Client: My target is azurin, a bacterial copper protein, with this sequence: MSMKQYALAGLFTLMAAPAMAAECSVVVESTDQMQFNTKEIVVSKACSAVEVELKHVGQIPKAAMGHNIVIAKAEDAAGVIADSMAVGVDKDYVKADDARILAHSALIGGGESTKFSIDPAKLEKDGAYEFFCTFPGHAAMMKGVVKVTD

The starting design is an 85-residue minibinder: DFFDFLKEFAEKFDDGEFSFEDFLEFYFFSFLYQLKNAIQFFLEEFENGEITLEEFIEELLQFIIQFLFLFLDELKHFLKKHHHQ

Predicted starting complex, target first:
Amino acid sequence: MSMKQYALAGLFTLMAAPAMAAECSVVVESTDQMQFNTKEIVVSKACSAVEVELKHVGQIPKAAMGHNIVIAKAEDAAGVIADSMAVGVDKDYVKADDARILAHSALIGGGESTKFSIDPAKLEKDGAYEFFCTFPGHAAMMKGVVKVTD
Amino acid sequence: DFFDFLKEFAEKFDDGEFSFEDFLEFYFFSFLYQLKNAIQFFLEEFENGEITLEEFIEELLQFIIQFLFLFLDELKHFLKKHHHQ
């Protein structure tokens, strides 16, 4: 490949990168009012992994206002929520070895943040997926959809 | 105020200095704060026509039941840690 081809490709890539960059990372905020700042997480199949950073922007400790993100098929969400909240705070309110759970974060309290990864290969483009908090009482207010894109 | 109370509790909890009364106050005020926010959330959904009155009552009941189970589980852990009879 000639040096001219690399220079043109490099310049074209730089000129297009801001508009064409795949979003393979996202920040989700959560509050003391039991809210996520979004109703949607986008997972692009172009990404080898999507990194999610969950931030708790409130002040209330984990024991009373803990937040996590748990991802499952929409049809599995109710069962995952019920089973996971029963395991207690010491297990981050996530049932271990639950095949319905496609990805999840740690449980965090106010002022904390955590990161986890979503594997796009586990999601089908035409599938229905949800994200929600499994802290007892939170899922009805803290939920959204996982949108799979190319 | 309520957020100042929660910050003080968090310091006591991290230091292992909190009493049974501190435990009760923490969860009682945390419940009231969370219940207020849950009521506001579901009331907005009801006023917007997204849920019925019956669904509003059911959601609040489910919230209260789930918080009660959280509280009782935490109470059990507190009592076992402090060896209360």
């Amino acid at each position: 490949m000639s040096m001219k081809q690399y220079a043109l490709a490099g310049l074209f890539t730089l000129m297009a990168a801001p508009a064409m960059a795949a979003e393979c990372s996202v920040v989700v905020e959560s509050t003391d009012q039991m809210q996520f700042n979004t109703k949607e997480i986008v997972v692009s199949k172009a990404c080898s992994a999507v990194e999610v950073e969950l931030k708790h922007v409130g002040q209330i400790p984990k024991a009373a206002m803990g937040h996590n993100i748990v991802i499952a098929k929409a049809e599995d969400a109710a069962g995952v929520i019920a089973d996971s909240m029963a395991v207690g705070v010491d297990k981050d309110y996530v049932k271990a070895d639950d095949a319905r759970i496609l990805a999840h974060s740690a449980l965090i309290g106010g002022g904390e943040s955590t990161k986890f990864s979503i594997d796009p290969a586990k999601l089908e483009k035409d599938g229905a997926y949800e994200f929600f908090c499994t802290f007892p009482g939170h899922a009805a207010m803290m939920k959204g959809v996982v949108k799979v894109t190319d | 105020d309520f957020f100042d109370f929660l910050k003080e509790f968090a310091e006591k909890f991290d230091d292992g200095e909190f009493s049974f009364e501190d435990f009760l106050e923490f969860y009682f005020f945390s419940f009231l704060y969370q219940l207020k926010n849950a009521i506001q959330f579901f009331l907005e959904e009801f006023e917007n026509g997204e849920i019925t009155l019956e669904e509003f009552i059911e959601e609040l009941l489910q919230f209260i039941i789930q918080f009660l189970f959280l509280f009782l589980d935490e109470l059990k852990h507190f009592l076992k840690k402090h060896h209360h009879q």

How does it sit?

Consultant: All structures and binding effects here are computational predictions, with no experimental measurements behind them. Three binder helices meet a surface made mostly of loops. In helix 1, F2, F3 and L6 lie against target Q59 and I60. Helix 2 supplies hydrogen bonds from Y33 and Q34, while A38, F41 and F42 gather around target M141. In helix 3, F63, Q66 and L70 cover the target loop containing F135, P136 and G137.

Client: Binder A38, in helix 2, rests against target M141. What does A38→P do?

Consultant: It is computed to be strongly unfavorable, and the binder can no longer be placed reliably. Proline lacks the backbone NH that a helix needs, so it probably distorts helix 2.

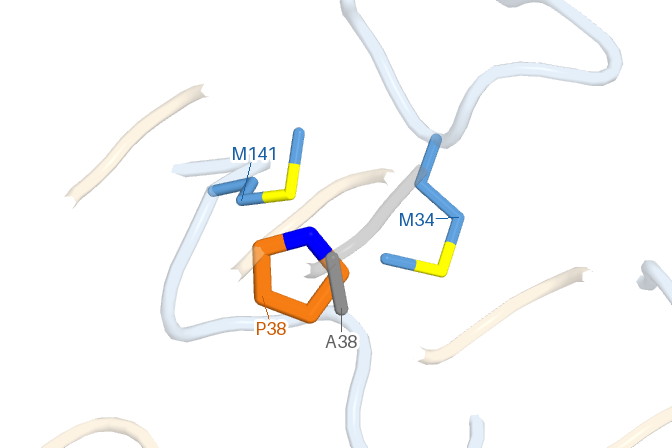
Binder edit A38→P near target M34 and M141, with the old side chain gray, the new one orange and target residues blue. In every panel, a dashed line is a polar contact in that particular model; only those that persist from model to model count as bonds in the text.

Client: And A38→V, at that same contact with target M141?

Consultant: Predicted affinity falls. The binder shifts, valine finds no stable partner, and binder F26, Y33 and F41 each lose a contact. The site may be too tight for a branched side chain.

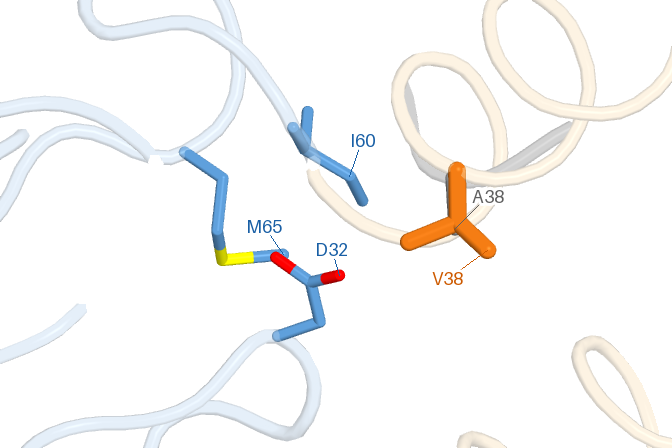
A38→V with target D32, I60 and M65, the old binder overlaid on the new pose.

Client: Next come F3→Y and E74→L together. F3, in helix 1, touches target Q59, while E74, in helix 3, only grazes target V89 and Y93.

Consultant: This variant ranks better and becomes the running best. Y3 lies against target I60, and L74 brushes target A63. Binder A10 and F13 pick up target P61 and A63, and Y33 gains a hydrogen bond to the target D32 backbone. Closer seating of helix 1 may help, but neither edit can be credited alone.

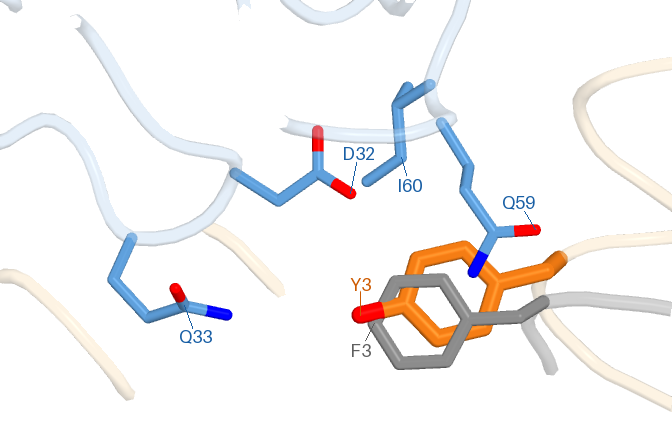
F3→Y beside target D32, Q33, Q59 and I60.

Client: What about Y33→K with Q66→Y? Y33 hydrogen-bonds to target D32 and Q33 and rests on I60 and M65. Q66 contacts target M85, P136 and G137, bonding to the G137 backbone.

Consultant: The pair is predicted to be severely deleterious, leaving no dependable pose. Lysine cannot reproduce a flat aromatic ring, and tyrosine may crowd the G137 loop. Either could be responsible.

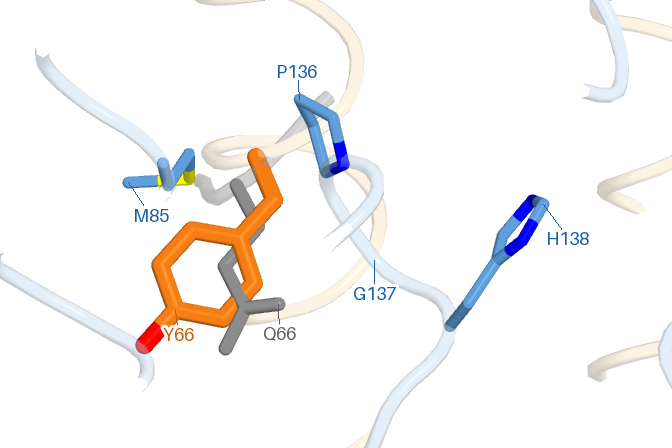
Q66→Y with target M85, P136, G137 and H138.

Client: Suppose we combine F26→D and F69→S. F26, in helix 2, covers target A63 and A64, and F69, in helix 3, meets target M85.

Consultant: Predicted affinity falls sharply. D26 holds no lasting contact, S69 hardly reaches M85, and binder Q34 loses its hydrogen bond to target H138. Small polar side chains are probably poor replacements for two rings covering nonpolar surface.

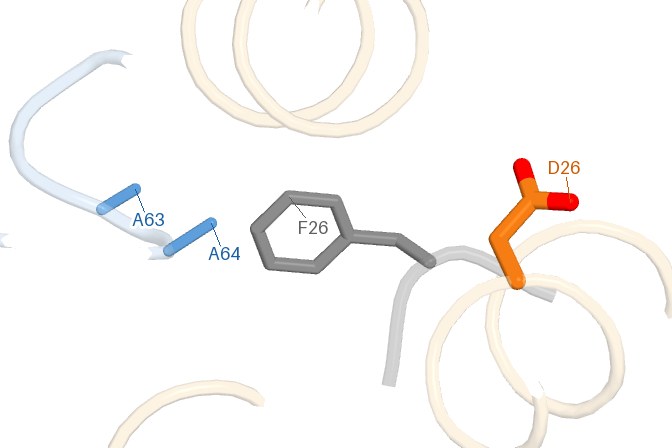
F26→D next to target A63 and A64.

Client: How about Y33→R with L70→A? Besides Y33's contacts around target Q33 and I60, that involves L70's packing against target F135 and P136.

Consultant: It ranks far worse, with no trustworthy placement of the binder. Both variants with a positive charge at binder position 33 behave this way, which suggests a poor fit, though each has a second edit. Here alanine may also leave a gap over F135.

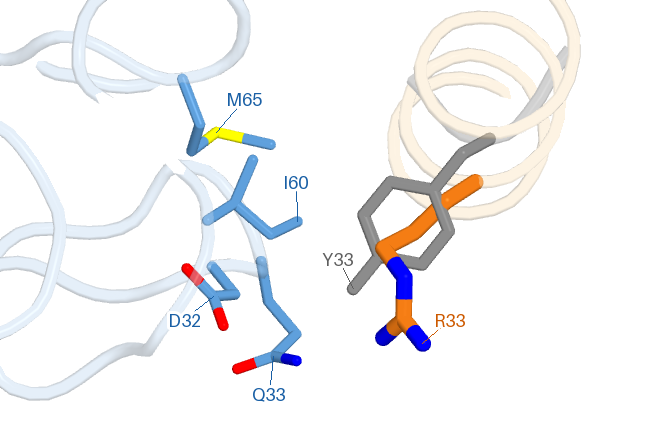
Y33→R among target D32, Q33, I60 and M65.

Client: Binder F42, in helix 2, sits against target A140. What happens with F42→L?

Consultant: That is computed to be unfavorable. Leucine makes no consistent contact with the target. It is still hydrophobic, but apparently lacks the reach of the ring.

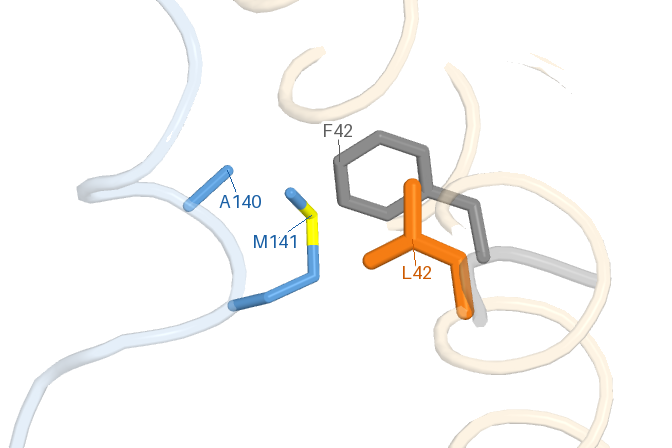
F42→L near target A140 and M141.

Client: In the running best, F2 in helix 1 has no stable target contact. What about F2→H?

Consultant: The edit is predicted to be neutral and is not carried forward. Histidine also stays clear of the target, which likely explains why the added polarity matters little.

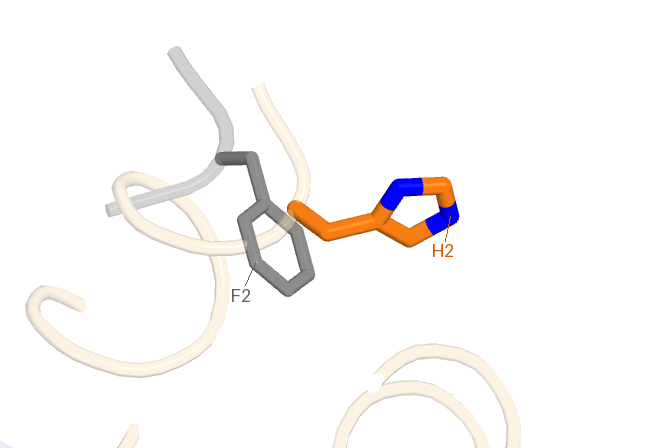
F2→H, with the old binder overlaid on the new pose and no target residue near enough to draw.

Client: Farther along helix 1, F13 touches target A63. How does F13→V fare?

Consultant: It ranks worse. Valine loses that contact, probably because it is too short, and the bond from binder Y33 to the target D32 backbone also disappears.

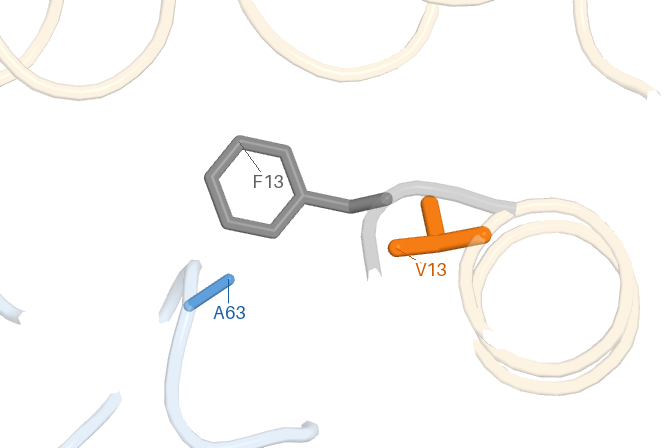
F13→V beside target A63.

Client: Now Q66→L alone, where the glutamine lies on target M85, P136 and G137 and bonds to the G137 backbone?

Consultant: Predicted affinity falls. Leucine still touches M85 and G137, but it cannot make that hydrogen bond and loses P136. This suggests the position needs a polar tip as well as packing.

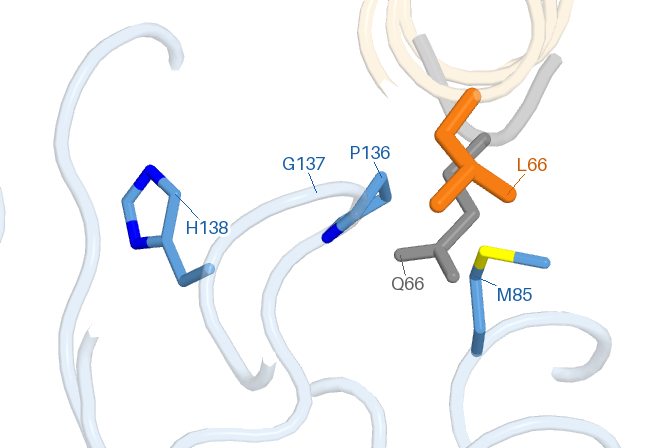
Q66→L against target M85, P136, G137 and H138.

Client: Take Y3→F with E59→T. Y3 rests on target I60, and binder E59, in helix 3, just brushes target A140.

Consultant: Together they are predicted to be deleterious. Both positions keep much the same contacts. Binder F69 gains target A86 and P136, while Q66 loses its bond to target G137. That loss may matter, but the contacts do not show which edit causes it.

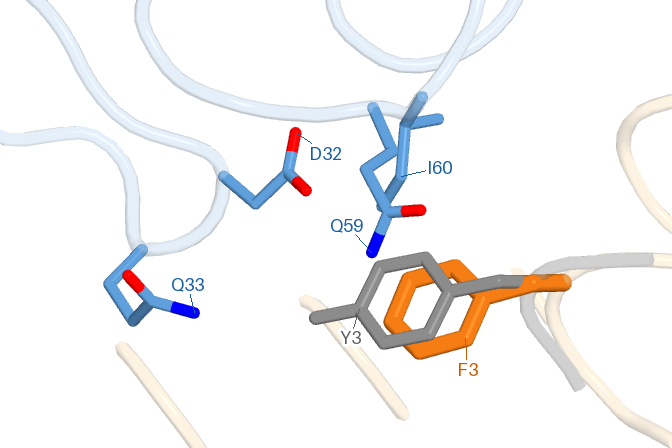
Y3→F near target D32, Q33, Q59 and I60.

Client: What if F42→L is paired with Q66→A? Those are the residues on target A140 and the G137 backbone, respectively.

Consultant: The variant ranks far worse. L42 again loses its hold, A66 touches target M85 and P136 without a hydrogen bond, and binder F63 loses target M141. Since F42→L alone costs less, removing the glutamine probably adds a penalty of its own.

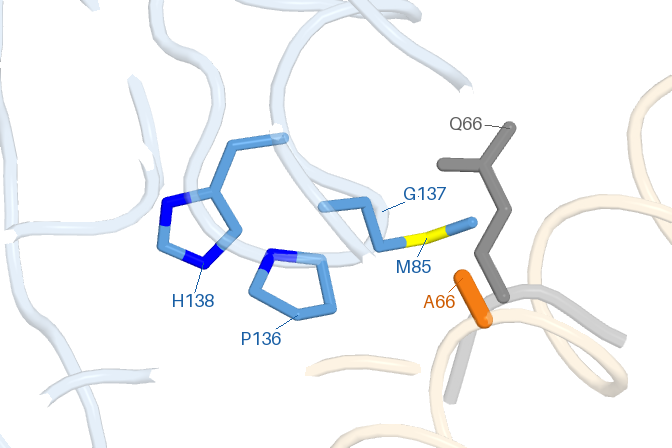
Q66→A with target M85, P136, G137 and H138.

Client: And F13→L with F42→M, replacing the rings on target A63 and A140?

Consultant: Predicted affinity falls steeply. L13 only skims A63, and M42 makes glancing contact with target A140 and M141. As with the single edits at these positions, an aliphatic chain seems unable to cover what phenylalanine does.

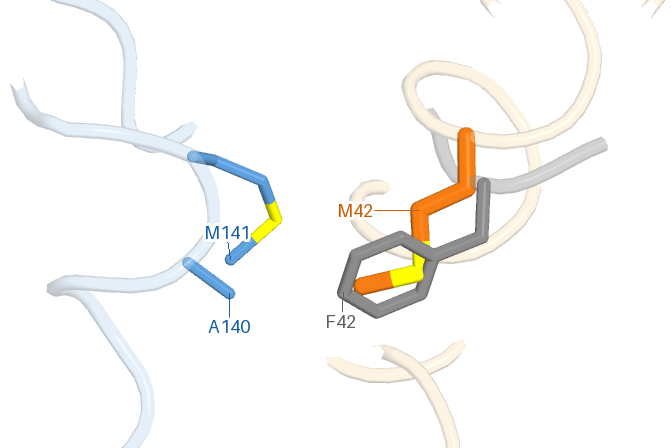
F42→M beside target A140 and M141.

Client: Next is A38→S with D73→Q. A38 touches target M141. D73, in helix 3, contacts target G88 and hydrogen-bonds to Y93 and the V89 backbone.

Consultant: This is computed to be unfavorable. S38 keeps M141, while Q73 trades the original bonds for ones to the target A86 and G88 backbone. The shorter, charged aspartate may suit this loop better, or serine's hydroxyl may be unwelcome beside methionine.

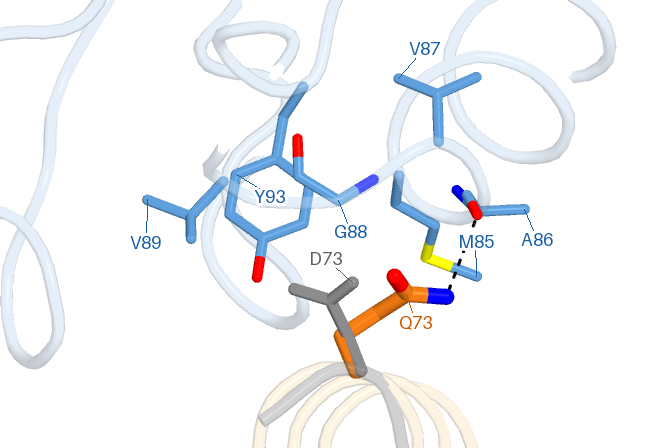
D73→Q near target A86, G88, V89 and Y93.

Client: What does Q66→E do? Again, the glutamine contacts target M85 and P136 and bonds to the G137 backbone.

Consultant: Predicted affinity rises sharply, making this the running best. E66 keeps M85 and the G137 bond, binder F69 gains target A86 and P136, and F13 moves from target A63 to V89. A carboxylate may accept a backbone hydrogen bond more strongly than an amide, and leucine and alanine cannot accept one at all. The contacts alone do not explain the size of the gain.

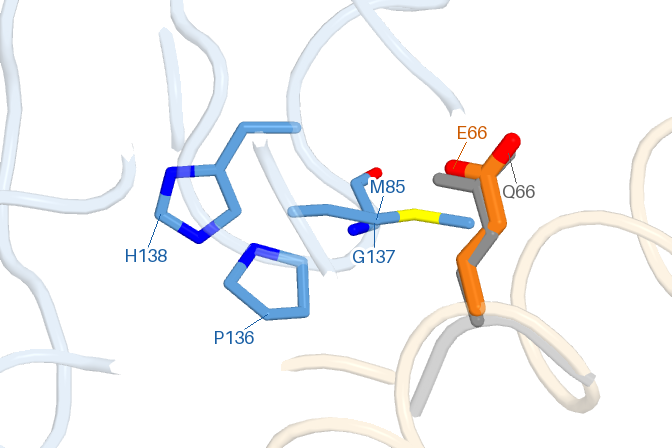
Q66→E facing target M85, P136, G137 and H138.

Client: From there, consider L6→Y and F69→A. L6, in helix 1, lies on target I60, and F69 now spans target M85, A86 and P136.

Consultant: The combination is predicted to be strongly deleterious. Y6 still meets I60, but A69 loses all three partners, and binder F13 and F26 lose contacts too. The missing ring is a plausible cause, although the bulkier tyrosine could contribute.

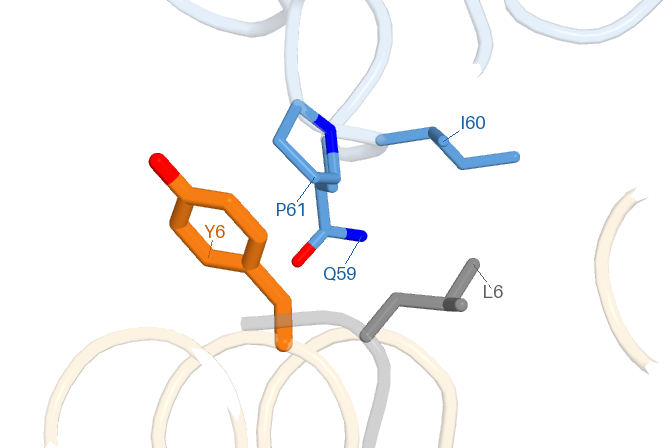
L6→Y with target Q59, I60 and P61, the old binder overlaid on the new pose.

Client: How about Y33→W alone? The tyrosine bonds to target Q33 and the D32 backbone, and lies against I60 and M65.

Consultant: It ranks worse. Tryptophan keeps D32 and I60 but gives up Q33 and M65. Being aromatic is apparently not enough, and tyrosine's shape and hydroxyl may both count.

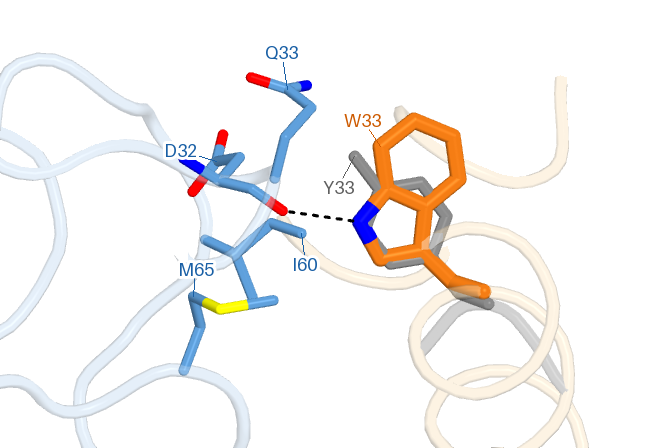
Y33→W among target D32, Q33, I60 and M65.

Client: What of Y3→F with F63→Q? Y3 now touches target Q59, and F63, in helix 3, sits against target M34, G137 and M141.

Consultant: Predicted affinity falls. F3 makes only faint contact, and Q63 bonds to the G137 backbone but loses both methionines. The new hydrogen bond may not repay the lost hydrophobic packing, though the tyrosine's removal could also matter.

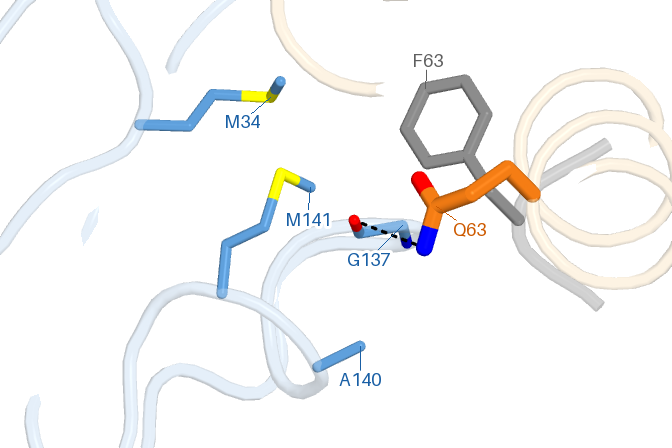
F63→Q near target M34, G137, A140 and M141.

Client: And N37→S with L70→M? N37, in helix 2, touches target Q33, and L70 rests on target F135.

Consultant: The pair is computed to be favorable and becomes the running best. S37 only brushes target Q33 and M34, while M70 reaches A64, F135 and P136. Binder Y33 loses its bond to target D32. The longer, flexible methionine may fill this nonpolar site better, but its effect is not separated from the serine's.

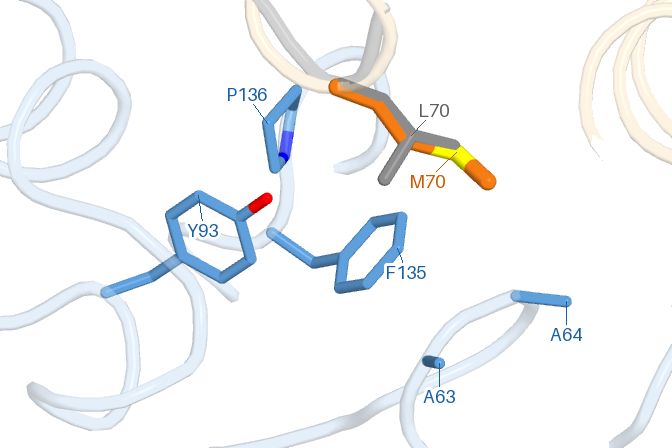
L70→M with target A64, F135 and P136.

Client: Which design is best overall?

Consultant: That last variant, carrying F3→Y, N37→S, Q66→E, L70→M and E74→L. It ranks far better than the start, and its interface is predicted with confidence. Its sequence is: DFYDFLKEFAEKFDDGEFSFEDFLEFYFFSFLYQLKSAIQFFLEEFENGEITLEEFIEELLQFIIEFLFMFLDLLKHFLKKHHHQ

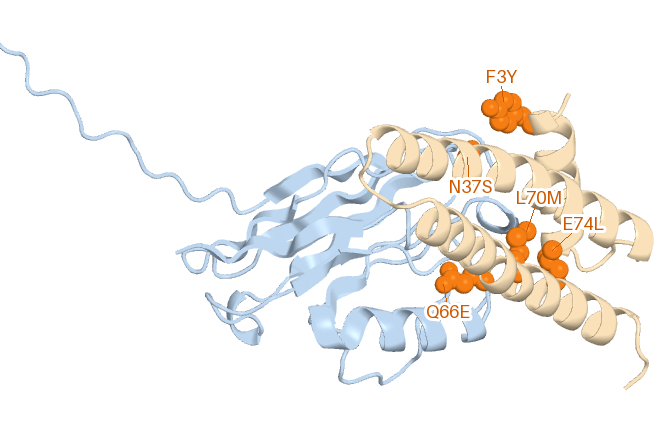
The final complex, with the target pale blue, the binder pale orange and side chains that differ from the start as orange spheres.

Client: So what does this target want from a binder?

Consultant: The predictions favor broad hydrophobic coverage with a few well-placed polar groups. Binder F41, F42 and F63 surround target M141, with a small alanine at position 38. F26 covers target A63 and A64, while F69 and M70 meet the surface around target M85, F135 and P136. In helix 1, Y3 and L6 rest on target I60, and F13 reaches V89.

Among polar groups, the clearest preference is glutamate at binder position 66, bonding to the target G137 backbone. The favored design also keeps Y33 bonded to target Q33, Q34 to target H138 and the A64 backbone, D73 to the target V89 backbone, and H77 to target D90.

On the binder, the predictions argue against proline or valine at 38, tryptophan at 33, leucine at 66 and aliphatic replacements for F13 or F42. Evidence from paired edits, which is less certain, also weighs against a positive charge at 33 and against losing the rings at 26, 63 and 69.